Designing a nanobody against a DUF2218 domain-containing protein

A surface of beta strands that mixes acidic, basic and nonpolar side chains poses a chemical problem: a binder must cover the greasy parts without leaving nearby polar groups cut off from both water and a partner. The target here, a DUF2218 domain-containing protein from Alphaproteobacteria, presented such a surface. All structures and binding outcomes below were predicted by computation, and none was measured.

Target sequence: MSANTARTDVKTAHASRYLQQLCKHWSHKAKAEFTPQAGRVVFETWQVEMMAANDTLSVSVTVQNPDEAPRLQQVVAEHLQRFATQETLGFDWRS

Starting nanobody: QVQLVESGGGLVQPGRSLRLSCAASGYSISSRILAWYRQAPGKQRELVASIFSSGLTVYADSVKGRFTISRDNGKNTVYLQMNSLKPEDTAVYYCNVVPDDYWGQGTQVTVSS

The two are predicted to dock like this:
Amino acid sequence: MSANTARTDVKTAHASRYLQQLCKHWSHKAKAEFTPQAGRVVFETWQVEMMAANDTLSVSVTVQNPDEAPRLQQVVAEHLQRFATQETLGFDWRS
Amino acid sequence: QVQLVESGGGLVQPGRSLRLSCAASGYSISSRILAWYRQAPGKQRELVASIFSSGLTVYADSVKGRFTISRDNGKNTVYLQMNSLKPEDTAVYYCNVVPDDYWGQGTQVTVSS
């Protein structure tokens, strides 16, 4: 895995719902394409890829500028947490 | 135009291995999420494995440690190495490209004594 890519595996029974909500939310700002099981959102300088399986939302964030990685990882985490109104999501980003 | 063609299925005994291939044409897989799904008779289609454009992988719990998904962007092909096959792995296996939601016609895998 490149230094410009980080992953978090988020345990949740609602992985597909959050995946779809995030892709829909950003569809006006970026190329967002998804099914209930998998999605990607492509911005000019970074992208998010997601897979919903095994009561887990697997999230990959790839950035062009590594200095932006912590901020962009936090942006993704904060958006997902806002959709998760009935639970607290755990994020453990690994490179 | 766009085609996904699965191959490599067959009849094998439990404990053996198979390698599935999915060749894409008319479409580049380089920046896409690729997945293998399977469907047994009378069952719903289920995710087996997926690989992100970054190379990160996701596996169904039932296949972790036995199956390996990989991609070769230069050959426009995704693979599924299936080791230690069990009768419950019997299904038609499909490859799928996200986000365009293209599907192949499937390849049959039968694991039987």
């Amino acid at each position: 895995m490149s230094a410009n890519t980080a992953r978090t595996d988020v345990k949740t029974a609602h992985a597909s719902r959050y995946l779809q909500q995030l892709c829909k939310h950003w569809s006006h700002k970026a190329k967002a394409e998804f099914t209930p099981q998998a999605g990607r959102v492509v911005f000019e300088t970074w992208q998010v890829e997601m897979m919903a399986a095994n009561d887990t939302l697997s999230v990959s964030v790839t950035v062009q500028n590594p200095d932006e990685a912590p901020r962009l990882q936090q942006v993704v985490a904060e958006h997902l947490q806002r959709f998760a109104t009935q639970e607290t999501l755990g994020f453990d980003w690994r490179s | 135009q766009v085609q996904l063609v699965e191959s490599g299925g067959g009849l094998v005994q439990p404990g053996r291995s198979l390698r599935l291939s999915c060749a894409a044409s008319g479409y580049s897989i380089s920046s896409r999420i690729l997945a293998w799904y399977r469907q047994a008779p009378g069952k719903q289609r289920e995710l087996v494995a997926s690989i992100f454009s970054s190379g990160l992988t996701v596996y169904a719990d039932s296949v972790k440690g036995r199956f390996t998904i990989s991609r070769d962007n230069g050959k426009n092909t995704v693979y599924l190495q299936m080791n230690s096959l069990k009768p419950e792995d019997t299904a038609v296996y499909y490859c799928n490209v996200v986000p365009d939601d293209y599907w192949g016609q499937g390849t049959q895998v039968t694991v039987s004594s």

Numbering runs sequentially along each chain and follows no antibody scheme. Initially, the nanobody's CDR2 loop lay across target E49 and M51, CDR1 approached target R40, and CDR3 sat near target E33. Each candidate added mutations to the incumbent, the best nanobody so far.

R32E+P99L gave a far better predicted binder and became the incumbent. In CDR1, R32 had placed a positive charge beside target R40, whereas glutamate formed a salt bridge with it. In CDR3, P99 had touched target E33 and R40, and leucine extended that coverage to target F34, A38 and G39. Charge matching and broader packing plausibly both helped, though their shares could not be separated.

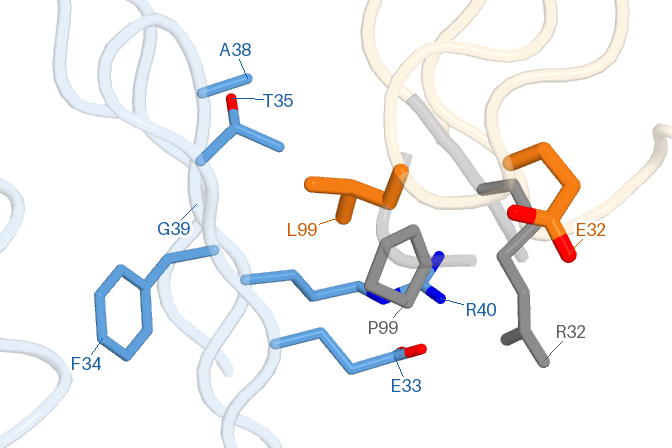
R32E+P99L near target E33, F34 and R40, with old side chains gray, new ones orange and target residues blue. Only one of the repeated predictions is pictured each time, with dashes for its possible hydrogen bonds; the discussion ignores those that don't recur across predictions.

With S31E+G55S, predicted binding was weaker. CDR1 position 31 kept its backbone hydrogen bond to target R40, and the glutamate added no salt bridge. CDR2 position 55 had no lasting contact before or after. The contacts did not explain the loss.

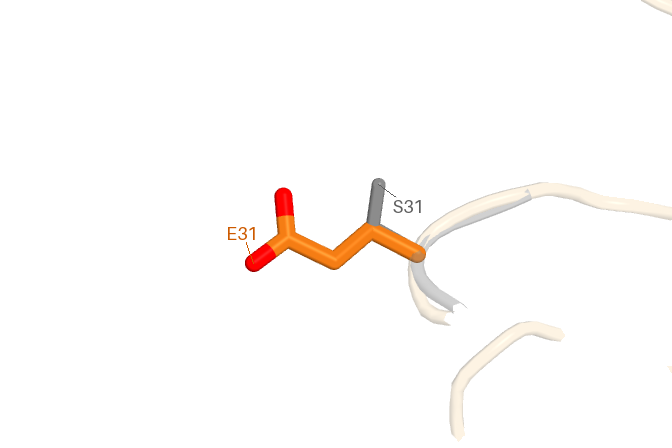
S31E, with no target residue close enough to draw.

S53K+L99R was predicted to destabilize the complex greatly. S53 in CDR2 had hydrogen bonded to target Q47 and E49. The nanobody now sat differently, with K53 making a backbone hydrogen bond to target E33 and R99 keeping none of leucine's packing. Long, charged side chains may have fitted poorly at either site.

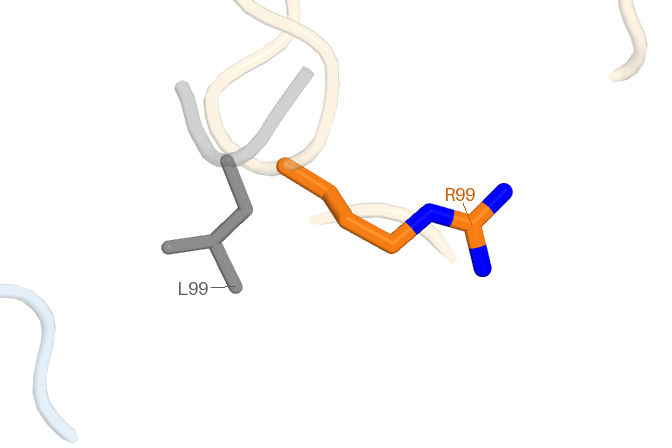
L99R, with the old binder laid onto the new pose and no target residue close enough to draw.

L56S+L99P made a much poorer predicted binder. L56 in CDR2 had rested against target M1, R7 and S60, and L99 against the patch around target F34. No reliable arrangement of the complex emerged, so lost packing from the smaller side chains was only a likely explanation.

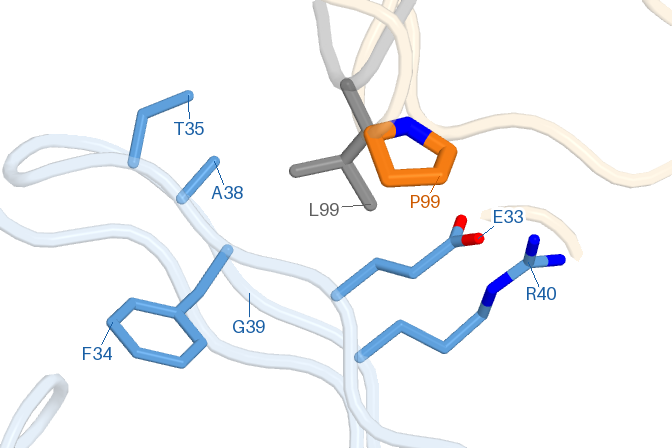
L99P beside target E33, F34, A38 and G39.

S31G+I33A weakened predicted binding sharply. These CDR1 residues had supplied a backbone hydrogen bond to target R40 and packing against target E49, respectively, and the candidate could not be placed with confidence. Glycine loosens a backbone and alanine removes most of isoleucine's bulk, either of which might have unsettled the loop.

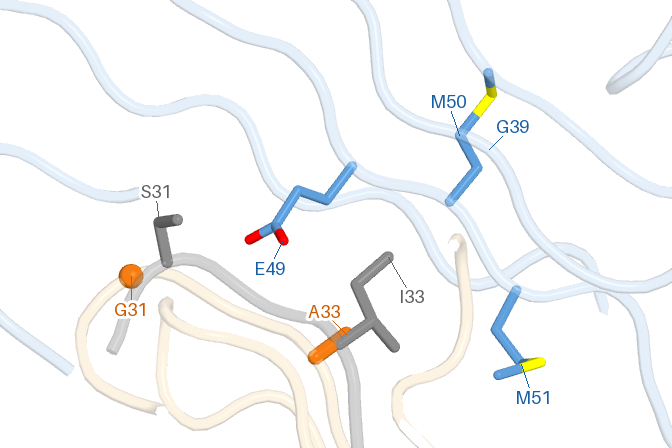
S31G+I33A near target G39, E49 and M51.

For S31Y+L99H, predicted binding was far weaker. The modelled complex was too uncertain to show whether the bond from position 31 to target R40, or the packing at 99, survived. Tyrosine may have crowded CDR1, or histidine's flat, polar ring may have been a poor substitute for leucine.

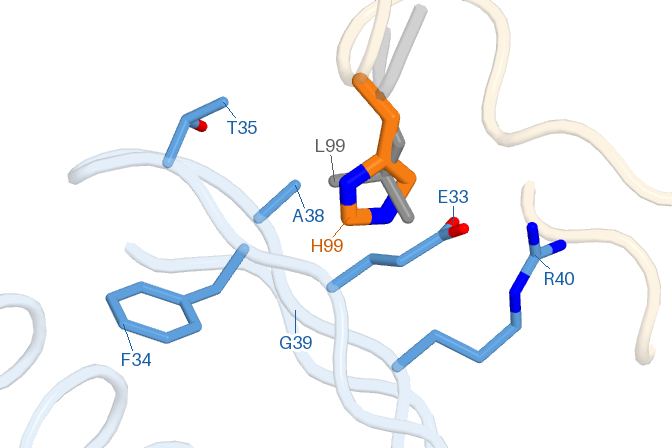
L99H beside target E33, F34 and A38.

S31N+L56T was predicted to stabilize the complex, and both mutations were carried forward. N31 preserved the backbone bond to target R40. T56 gave up leucine's contact with target M1 but still lay against target R7 and S60, adding a hydrogen bond to the latter. Framework L47 also regained contact with target M51. Threonine's methyl and hydroxyl seemed suited to this partly polar spot, although N31 may have contributed.

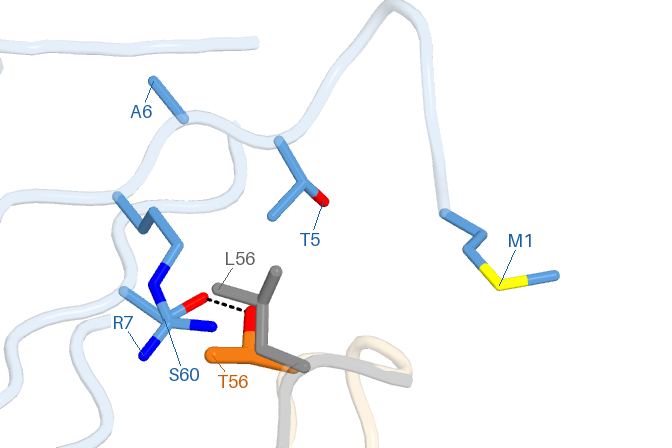
L56T among target M1, R7 and S60.

S54P+V98S produced a far poorer predicted binder than the new incumbent. S54 in CDR2 had hydrogen bonded to target E49 and S60, while proline, lacking both a hydroxyl and a backbone NH, only grazed them. CDR3 position 98 made glancing contact either way. The salt bridge from E32 to target R40 also disappeared. Broken CDR2 hydrogen bonds offered the likeliest explanation.

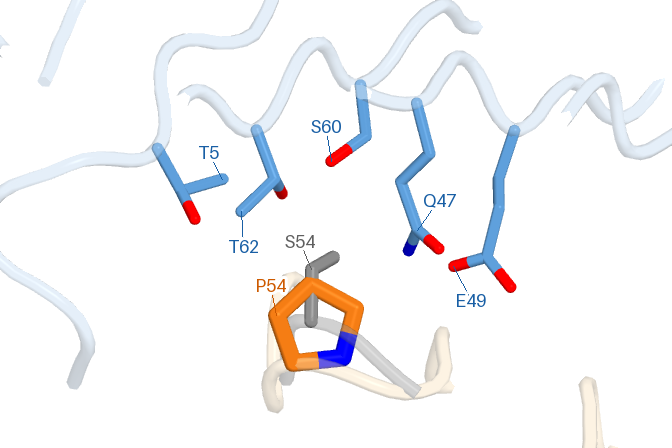
S54P near target Q47, E49 and S60.

E32Y+T57S left predicted binding much weaker. Tyrosine forfeited the salt bridge to target R40 and found no steady partner, while CDR2 position 57 retained its backbone bond to target R7. Binder I33 and S54 each lost an interaction with target E49, suggesting that the disturbance spread beyond the mutated residues.

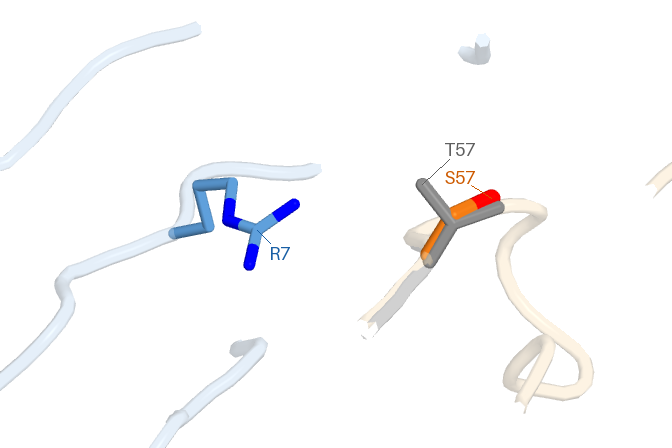
T57S beside target R7.

F52Y+S54L was predicted to destabilize the complex severely. F52 in CDR2 had covered target E49, M50, M51 and S60, next to the hydrogen bonds of S54. The candidate had no dependable binding geometry. Tyrosine's extra hydroxyl may have lacked room, and leucine could not have reproduced serine's side-chain bonds.

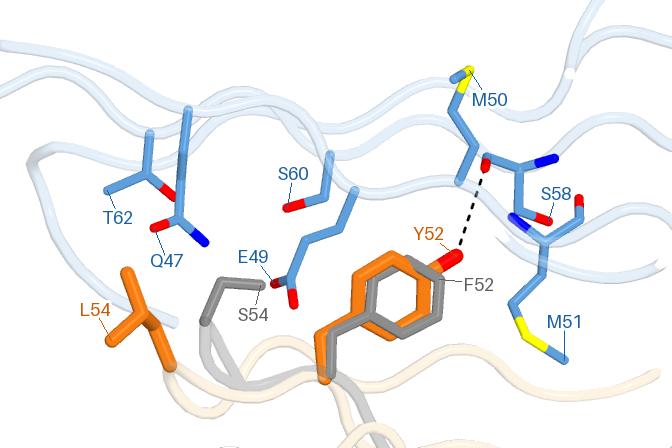
F52Y+S54L near target E49, M51 and S60.

With D100K+D101G, predicted binding was stronger, and this candidate took over as incumbent. In CDR3, D100 had held a negative charge near target E33, and lysine turned that into a salt bridge. Position 101 had no steady contact in either form. V98 gained packing on target M51, while the bridge from E32 to target R40 lapsed. The charge reversal was the probable benefit, though it was never tried alone.

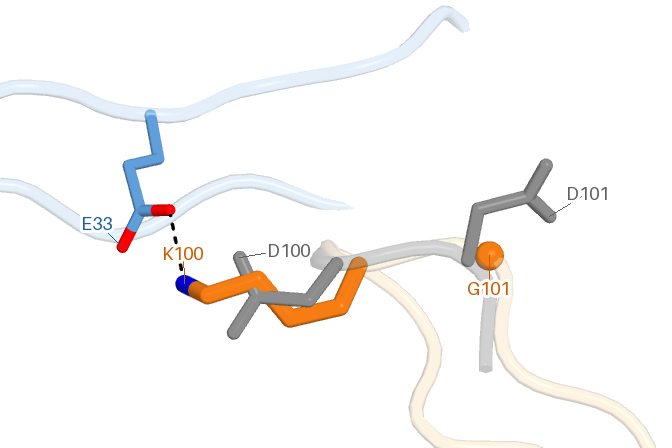
D100K+D101G near target E33.

S50Y+Y59F, both in CDR2, gave a poorer predicted binder. Y50 stayed against target M51 and added a hydrogen bond to target S58, but position 59 lost its backbone bond to target N54. Binder S54 also lost a bond to target E49, and T56 its packing on target S60. The larger residue at 50 may have nudged the loop out of place.

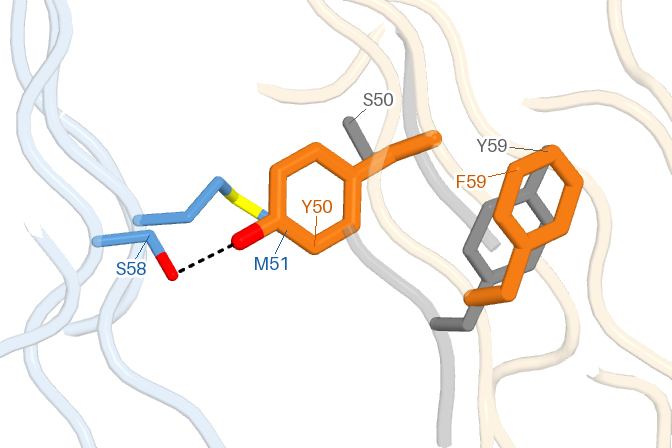
S50Y+Y59F near target M51 and S58.

After T57R+L99S, predicted binding was far weaker. Arginine kept the backbone bond to target R7, though it brought a positive charge toward that basic residue. S99 touched only target E33, abandoning target F34, A38 and G39, and binder E32 now lay near the like charge of target E33. Reduced packing probably accounted for part of the loss.

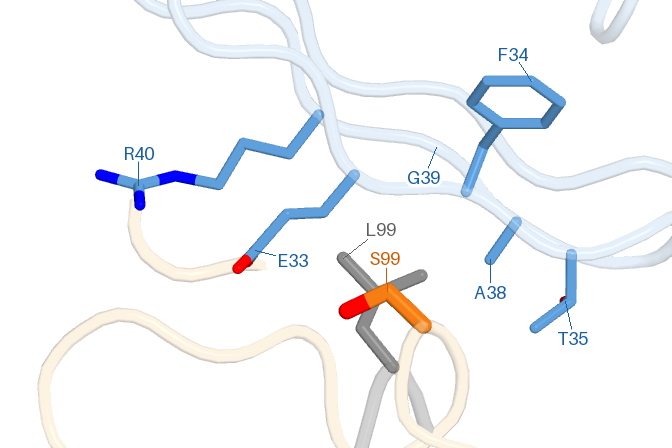
L99S beside target E33, F34, A38 and G39.

V58I+L99I left predicted binding essentially unchanged, so the incumbent stayed. I99 covered the same target residues as leucine. In CDR2, V58 had only brushed the target, whereas isoleucine settled against target M51 and S58. The added contact brought no evident net gain.

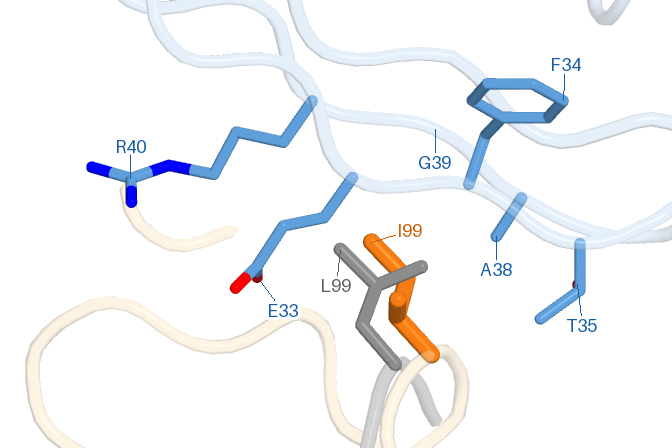
L99I beside target E33, F34, A38 and G39.

N31S+L99P, which restored two starting residues, was predicted to destabilize the complex. The backbone bond to target R40 persisted, but proline reached only target E33, and binder S50 and V98 lost contact with target M51. This fitted a preference for a larger aliphatic side chain at 99, without excluding a cost from N31S.

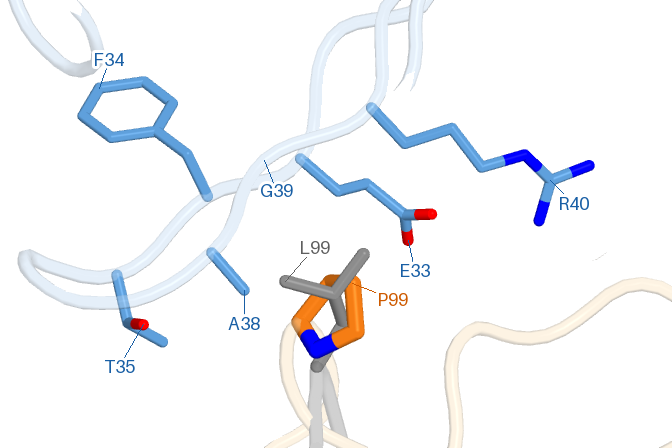
L99P near target E33, F34 and A38.

E32D+I33R yielded a much poorer predicted binder. In the incumbent, E32 scarcely reached target R40, while I33 leaned on target E49. No trustworthy placement was found for the candidate. Arginine might in principle have paired with that glutamate, but perhaps the space required a compact hydrophobic group.

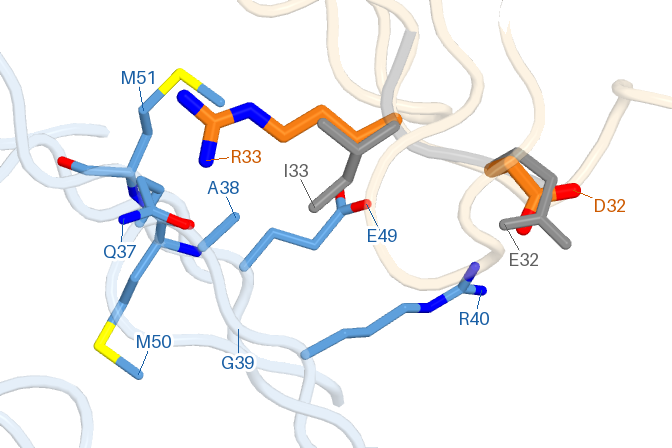
E32D+I33R laid onto the earlier design's pose, near target R40, E49 and M51.

With I33R+L99I, predicted binding was far weaker. The complex was too uncertain to trace the former packing on target E49 and around target F34. Because isoleucine at 99 had been tolerated alongside V58I, suspicion fell mainly on I33R.

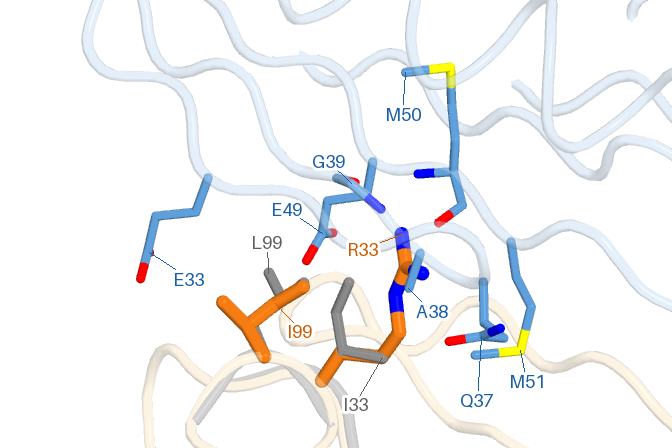
I33R+L99I laid onto the earlier design's pose, near target E33, A38 and E49.

The best design overall carried S31N+R32E+L56T+P99L+D100K+D101G. It was a far better predicted binder than the starting nanobody, with a confidently modelled interface.

Final sequence: QVQLVESGGGLVQPGRSLRLSCAASGYSISNEILAWYRQAPGKQRELVASIFSSGTTVYADSVKGRFTISRDNGKNTVYLQMNSLKPEDTAVYYCNVVLKGYWGQGTQVTVSS

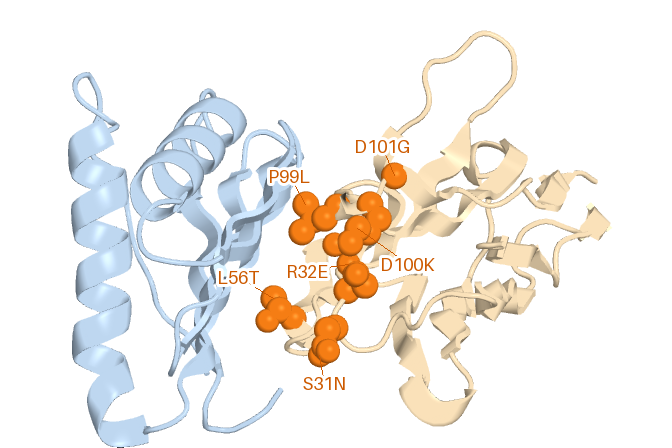
The whole final complex, with the target pale blue, the binder pale orange and side chains that differ from the start as orange spheres.

The predictions favored an interface centered on CDR2. Binder F52 lay over target E49 through M51, with binder L47, S50 and V98 also meeting that methionine. Small hydroxyl side chains, binder S53, S54 and T56, supplied hydrogen bonds across target Q47, E49 and S60. Binder positions 31, 57 and 59 added backbone bonds to target R40, R7 and N54, respectively.

Around that core, the predictions favored isoleucine at binder position 33, leucine or isoleucine at 99, and complementary charges: lysine at 100 for target E33, and glutamate at 32 near target R40, although that salt bridge did not persist. They disfavored candidates with arginine at 33, a long side chain at 53, proline or leucine at 54, or proline or a polar residue at 99. Because mutations always came in pairs, each of these single-position preferences remained an inference.